The target is the bacterial enzyme D,D-heptose 1,7-bisphosphate phosphatase, and the binder is a three-helix minibinder.

Target sequence: MSPAVFLDRDGTLIKEVDYLSDPDRVELIPGAGEALKALSASGFRLVLVTNQSGVARGLFNVETLDSIHERLTELLHEAGASLDGIYTCNHHPDFGPPCSCRKPEPGLLLQAAEDLQLDLKCSWMIGDAARDLEAGRRAGAESLLVRTGKGHILEQTWRRMGHNTDCVIESLAAAPSAIESALRQRRS

Starting binder sequence: QISAKEAFESIKEIFNSAGGKLTEDDIDDLIYFLKVIVDLLDDPNNKARKRAEELIKALLKILAGGNVSYEEVKEKFDEFAKEMEEYLAKKQ

In silico complex, binder last:
């Protein structure tokens, strides 16, 4: 089984855009491509996990979401990187049975681990929101919080309450170094 | 599991940062934190718990495409926050 890095999309891998439905507005977080390339070279599988209530809510269709992710893949390839999987939750929160895939539920991470033969205990979840970190925790993965997107808001709350902020990094660009440092500390 | 106080502080910070509009990501985080509060305040007669449940319901309507205004959500948050402040003050 291989270790993985699970990635949130908005605010972590790409810049947050209100009502993102236009592929031309997809923009990588600075250094994201280089970071993913480095993580892949270190032996990590790279998996995007995202909630997609926009499709369920009728704000855009599946073809639009496919176009967004196609553009994302193009931008990553131009930077020398690629994703091993893209997992989406399109359950409607008000109707139907309780869903296990919409973050903070870990279902997307668990599904990717089954499909790609991933070792969740050796894996990381990187996101900008509490729901991302909780999905990672429930799946048995380690977590990193990026300050990009909305992560700085959660970090601010943690600092006010005197909580540990060791898992906070400036952006996805810092993830390879942060993970390498954490792994080195474990090997003591 | 985060504490009720940490969840409440996080909810307040989201509304303080919202500028009159909640994004889908804001709504997802709010629902997460509010569910923590509902789980920890497990007395069904607790007023802060009841207000948290009402706020969750309004946020879920927004995710379902319902017409719920920011002003309506903010009013429900203010009612929840009042009850939560009183609850936390009694726990001192």
């Amino acid at each position: 089984m291989s270790p993985a890095v699970f990635l949130d999309r908005d605010g972590t891998l790409i810049k947050e855009v209100d009502y993102l439905s236009d592929p031309d507005r997809v923009e990588l977080i600075p250094g994201a491509g280089e970071a993913l390339k480095a993580l892949s070279a270190s032996g990590f599988r790279l998996v995007l996990v995202t909630n997609q209530s926009g499709v369920a809510r009728g704000l855009f269709n599946v073809e639009t979401l496919d176009s967004i992710h196609e553009r994302l893949t193009e931008l990553l390839h131009e930077a020398g990187a690629s994703l091993d999987g893209i997992y989406t939750c399109n359950h409607h929160p008000d109707f139907g049975p309780p869903c296990s895939c919409r973050k903070p539920e870990p279902g997307l991470l668990l599904q990717a681990a089954e499909d790609l033969q991933l070792d969740l205990k050796c894996s990381w979840m990187i996101g900008d929101a509490a729901r991302d970190l909780e999905a990672g925790r429930r799946a048995g993965a380690e977590s990193l919080l990026v300050r990009t997107g909305k992560g700085h808001i959660l970090e601010q709350t943690w600092r006010r309450m005197g909580h540990n902020t060791d898992c906070v990094i400036e952006s996805l660009a810092a993830a390879p170094s942060a993970i390498e440092s954490a792994l080195r500390q474990r090997r003591s | 599991q985060i504490s009720a106080k940490e969840a409440f502080e996080s909810i307040k910070e989201i509304f303080n940062s919202a500028g009159g509009k909640l994004t889908e990501d804001d709504i997802d985080d709010l629902i997460y934190f509010l569910k923590v509060i509902v789980d920890l305040l497990d007395d069904p007669n607790n007023k802060a718990r009841k207000r948290a449940e009402e706020l969750i319901k309004a946020l879920l309507k927004i995710l379902a495409g319902g017409n719920v205004s920011y002003e309506e959500v903010k009013e429900k948050f203010d009612e929840f926050a009042k009850e939560m402040e009183e609850y936390l003050a009694k726990k001192q």

All structures here are computed, and every change in binding is a model's prediction rather than something anyone has observed.

The first round makes two edits, Ser17Trp + Asp28Tyr. Ser17, on the binder's first helix, only grazes the target's Ile153. Asp28, on the second helix, forms salt bridges with the target's Arg102 and Arg131 and lies against Arg131. The pair is predicted to be strongly harmful, so the starting design remains the incumbent. The model settles on no reliable placement for either new side chain. A likely factor is that tyrosine has no negative charge to offer the two arginines, but the edits are not separated.

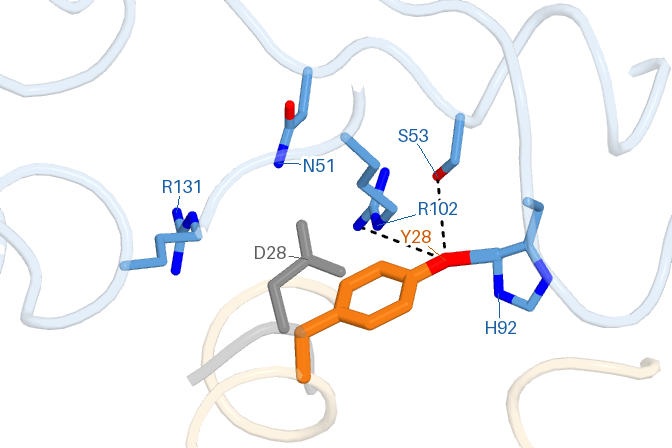
Close-up of Asp28Tyr near the target's Arg102 and Arg131, with the old side chain in gray, the new one in orange and the target's residues in blue. The close-ups each come from a single predicted structure, whose polar contacts are dashed; only those that persist from model to model count as bonds in the text.

The next round tests Leu63Val alone. Leu63 sits on the binder's third helix, where its backbone hydrogen-bonds to the target's Arg57 and its side chain rests on Pro93. Computed binding goes down, and the incumbent stays. There is no trustworthy pose for the valine, so its contacts cannot be read. Valine is smaller than leucine, and it may simply fill this nonpolar spot less well.

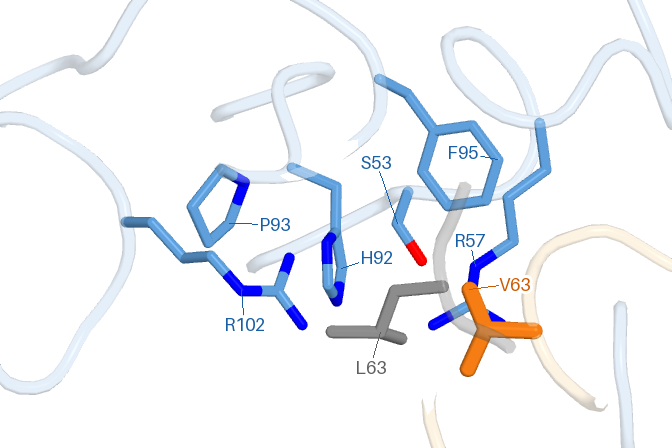
Close-up of Leu63Val beside the target's Arg57 and Pro93.

Round three pairs Glu6Arg + Glu24Gln. On helix 1, Glu6 hydrogen-bonds to the target's Trp158 and His163 and packs against Met161 and His163. At the start of helix 2, Glu24 forms salt bridges with Arg57 and Arg102, and its side chain also hydrogen-bonds to Ser53. The pair ranks far lower than the incumbent, which is kept. The new contacts are not resolved with any confidence. Glutamine is close to glutamate in size but uncharged, so lost pairing with the arginines may contribute; how much belongs to Glu6Arg is unknown.

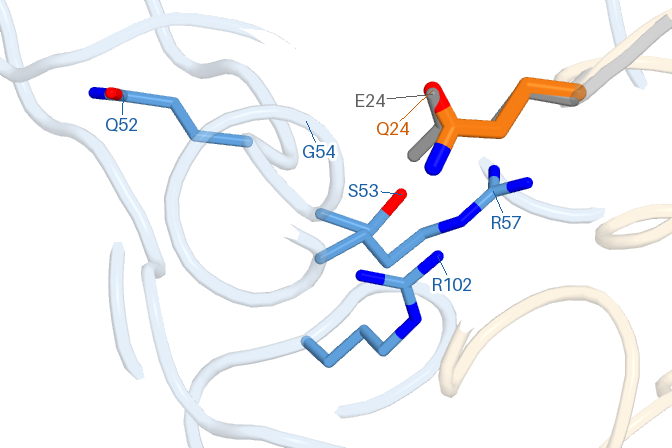
Close-up of Glu24Gln, laid onto the earlier design's pose, near the target's Ser53, Arg57 and Arg102.

Ser10His comes next, on its own. Ser10 is on helix 1, facing the target's Leu154 and Thr157 but scarcely reaching them. The edit is expected to help, and the design carrying His10 becomes the incumbent. His10 now packs against both Leu154 and Thr157, while the binder's Lys5 gives up its contact with Met161. The larger, aromatic side chain probably covers surface that serine left open.

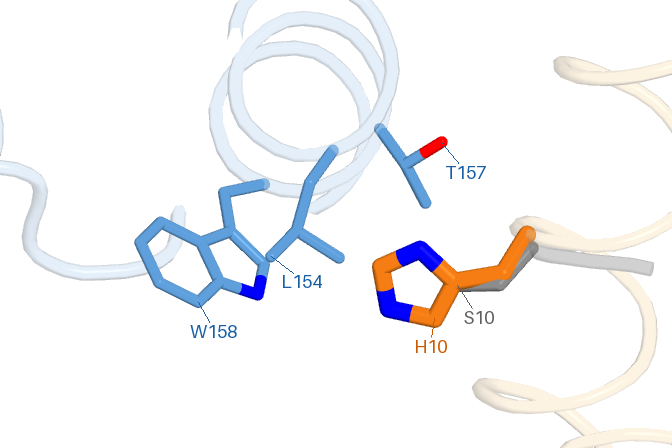
Close-up of Ser10His with the target's Leu154, Thr157 and Trp158.

The fifth round combines Glu6Arg + Asp28Asn. In the incumbent, Glu6 packs against the target's Met161 and His163, and Asp28 holds a salt bridge with Arg102. The model predicts a large loss, and the pair is dropped. Neither replacement has a dependable pose. Asparagine is nearly the size of aspartate but neutral, which would cost the salt bridge, though Glu6Arg could be just as much to blame.

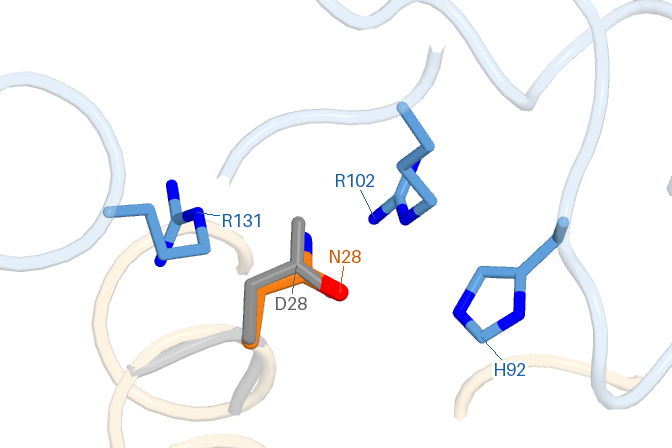
Close-up of Asp28Asn, laid onto the earlier design's pose, near the target's Arg102 and Arg131.

Now Glu6Asp + Lys35Ile. Glu6 still rests on the target's Met161 and His163; Lys35, farther along helix 2, forms a salt bridge with Asp94. Together these edits are predicted to be very harmful, and the incumbent is unchanged. Again the model offers no clear view of the new side chains. Isoleucine cannot pair with Asp94, and aspartate keeps the charge of Glu6 on a shorter chain; the round does not say which change matters more.

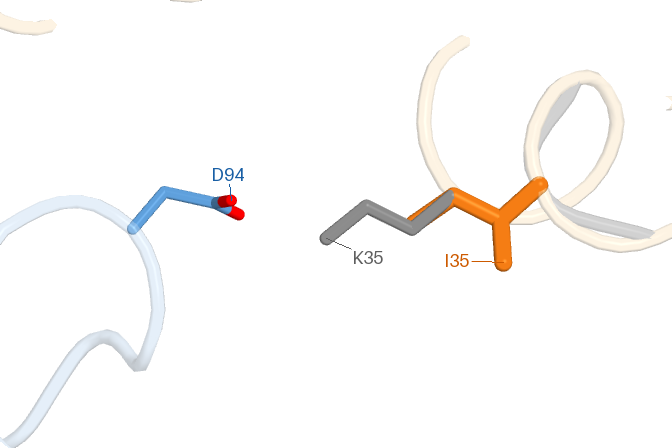
Close-up of Lys35Ile, laid onto the earlier design's pose, near the target's Asp94.

The seventh round joins Ser17Glu + Thr23Ser. Ser17 packs lightly on the target's Ile153 near the end of helix 1, and Thr23, in the loop before helix 2, packs on Lys150. The pair ranks higher than the incumbent and replaces it, so both edits are carried forward. Glu17 keeps the contact with Ile153, while Ser23 hydrogen-bonds to Lys150. Elsewhere, Lys5 regains Met161 and His10 adds Ile153, but Glu6 loses Met161 and Tyr32 loses Ala130. The new polar contact with Lys150 may account for some of the gain, which cannot be assigned to one edit.

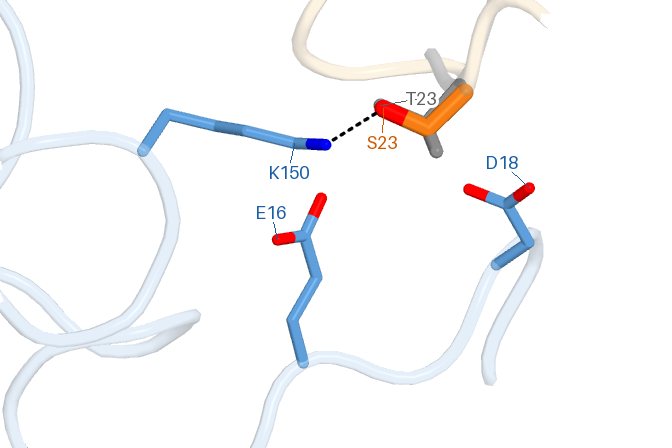
Close-up of Thr23Ser near the target's Glu16, Asp18 and Lys150.

His10Val returns to a position already changed. His10 now packs on the target's Ile153, Leu154 and Thr157 and hydrogen-bonds to Thr157. Computed binding falls sharply, and His10 stays in the incumbent. Val10 touches only Thr157. Some contacts appear elsewhere, including a salt bridge from Asp25 to Arg131, but others go, among them Ser23's hydrogen bond to Lys150. Valine is smaller and cannot hydrogen-bond through its side chain, which fits the loss.

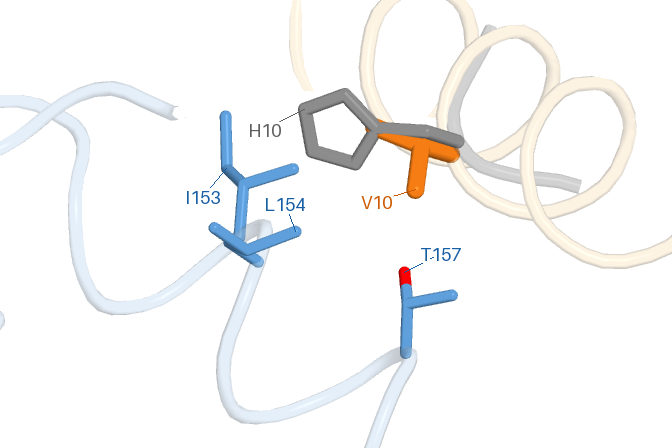
Close-up of His10Val with the target's Ile153, Leu154 and Thr157.

Glu24Arg is the next single edit. Glu24 has a salt bridge with the target's Arg57, packs on Tyr19, and hydrogen-bonds through its backbone to Asp18, although its own negative charge lies close to that aspartate. The edit is expected to hurt badly, and the incumbent holds. Arg24 finds contacts with Asp18 and Tyr19, including a hydrogen bond to Tyr19, but it now sits near Arg57 with the same charge. Repulsion in place of a salt bridge is the likeliest cost.

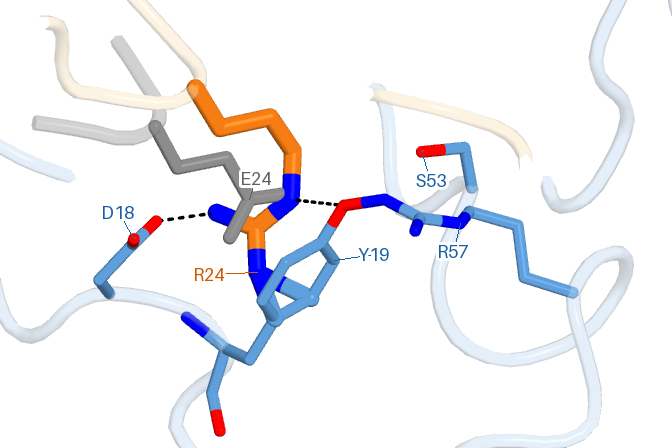
Close-up of Glu24Arg near the target's Asp18, Tyr19 and Arg57.

Round ten brings Ser23Arg + Asp29Leu. Ser23 hydrogen-bonds to the target's Lys150, and Asp29, on helix 2, forms a salt bridge with Arg131. The model predicts a steep loss, leaving the incumbent in place. It gives no firm position for either new residue. By charge alone, arginine is a poor neighbor for Lys150 and leucine cannot pair with Arg131, so either edit, or both, could be responsible.

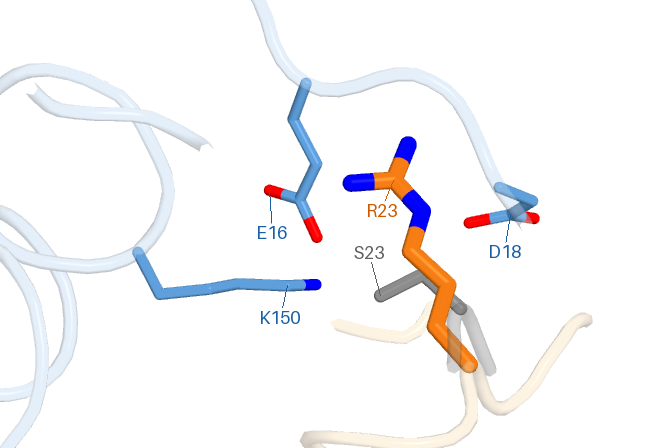
Close-up of Ser23Arg near the target's Glu16, Asp18 and Lys150.

The same loop is edited again in Ser23Asp + Glu24Leu. Ser23 contributes its hydrogen bond to Lys150, and Glu24 its salt bridge with Arg57, its packing on Tyr19 and its backbone hydrogen bond to Asp18. This pair, too, ranks much lower, and the incumbent survives. Asp23 does gain a salt bridge with Lys150, but it also brings a negative charge close to the target's Glu16. Leu24 keeps only Tyr19. Losing the charge that pairs with Arg57 is a plausible cause, but the two edits are not told apart.

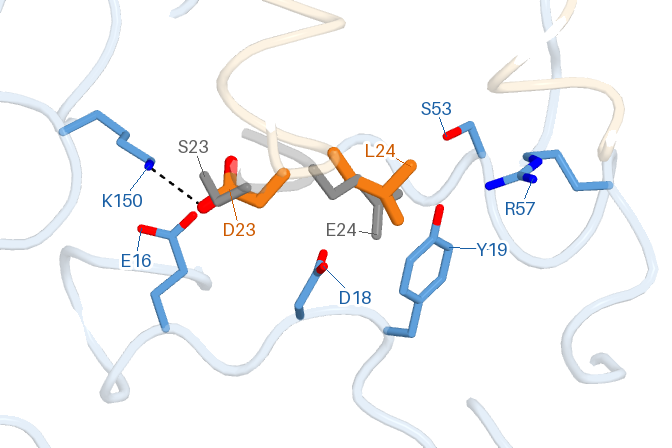
Close-up of Ser23Asp and Glu24Leu near the target's Glu16, Tyr19, Arg57 and Lys150.

Attention moves to helix 1 with Glu9Asp + Glu13Ala. Glu9 packs on the target's Met161; Glu13 packs on Ile153 and Gln156 and forms a salt bridge with Arg160. The edits are predicted to be severely harmful, and neither is kept. Asp9 and Ala13 make only marginal contact with the target, and His10 loses both its packing on Ile153 and its hydrogen bond to Thr157. Both new side chains are shorter, which probably leaves this face of the helix loosely held.

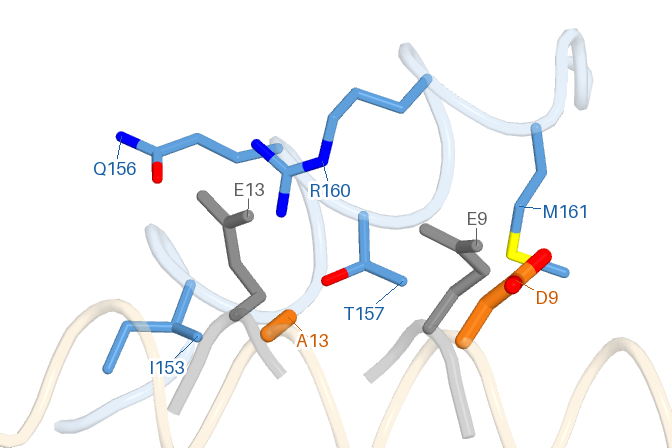
Close-up of Glu9Asp and Glu13Ala near the target's Ile153, Gln156, Arg160 and Met161.

Glu6Arg + Asp28Ala follows. In the incumbent, Glu6 packs on the target's His163, while Asp28 has a salt bridge with Arg102 and a backbone hydrogen bond to Arg131. Computed binding again goes down by a wide margin, and the incumbent stands. The replacements' contacts remain undetermined. Alanine removes the charge that faces Arg102, a reasonable partial explanation, but Glu6Arg is once more tested only in company.

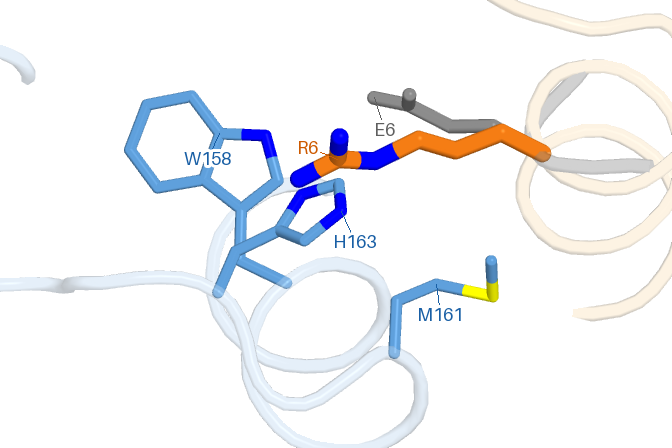
Close-up of Glu6Arg, laid onto the earlier design's pose, near the target's Trp158, Met161 and His163.

The next round makes Gln1Gly + Asp25Ser. Gln1, at the binder's loose start, hardly meets the target's Arg137. Asp25, on helix 2, packs on Glu16 and Lys150, with its negative charge close to both Glu16 and Asp128. The pair is predicted to be helpful and becomes the incumbent. Gly1 touches Arg137 as faintly as before, whereas Ser25 hydrogen-bonds to Glu16 and still packs on Lys150. Relief of charge repulsion at position 25 is the more natural reading, though the edits were not tried separately.

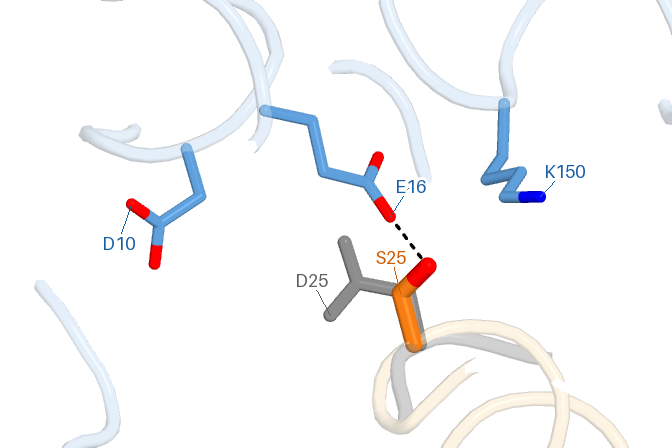
Close-up of Asp25Ser near the target's Asp10, Glu16 and Lys150.

Glu9Tyr + Glu24His is tried on that design. Glu9 packs on the target's Met161 and binds Arg160 through both a salt bridge and a backbone hydrogen bond. Glu24 pairs with Arg57, packs on Tyr19 and hydrogen-bonds to the backbone of Tyr19. The result is a predicted loss, and the incumbent is retained. Tyr9 packs on Arg160 and Met161, and His24 on Asp18 and Tyr19, so there is still plenty of contact. What disappears is the salt bridge at each position, probably the main cost.

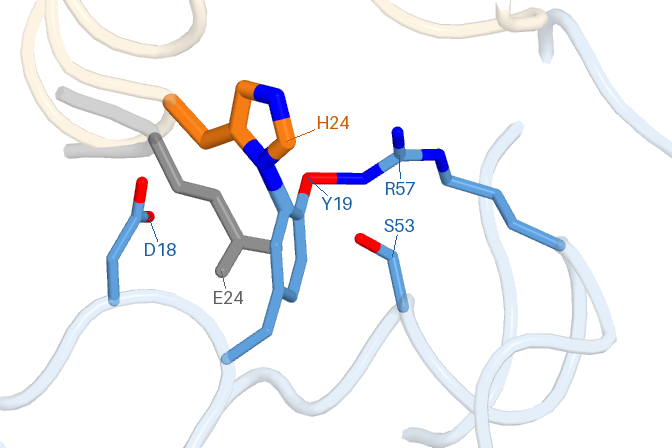
Close-up of Glu24His near the target's Asp18, Tyr19 and Arg57.

The best design overall is therefore the one that carries Gln1Gly, Ser10His, Ser17Glu, Thr23Ser and Asp25Ser. It is predicted to bind far better than the starting design.

Final binder sequence: GISAKEAFEHIKEIFNEAGGKLSESDIDDLIYFLKVIVDLLDDPNNKARKRAEELIKALLKILAGGNVSYEEVKEKFDEFAKEMEEYLAKKQ

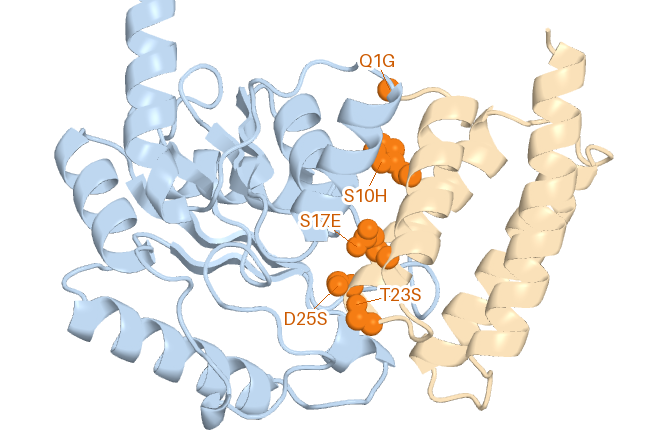
The whole final complex, with the target in pale blue, the binder in pale orange, and the side chains that differ from the start shown as orange spheres.

Above all, the predictions favor acidic side chains on the binder opposite the target's arginines. Position 24 wants glutamate facing Arg57: arginine fails there alone, and glutamine, leucine and histidine all fail in pairs. Aspartate at 28 and 29, facing Arg102 and Arg131, and glutamate at 9 and 13, near Arg160, also look worth keeping, though their replacements were only tested in combination. The same doubt covers Glu6, beside Met161 and His163, and Lys35, which pairs with Asp94.

Position 10 gives the clearest lesson about shape: histidine beats both serine and valine against Leu154 and Thr157, each time as a single edit. Position 63 prefers leucine to the smaller valine. Tyr32 and Phe33, which pack around Ala130, were never varied.

Around Lys150 and Glu16, small polar side chains do well. Serine at 23 and at 25 each arrived in a favorable pair, as did glutamate at 17, so their separate shares are unknown. The things to avoid are positive charge facing Arg57, added negative charge crowding Glu16, and trading a salt bridge for mere contact.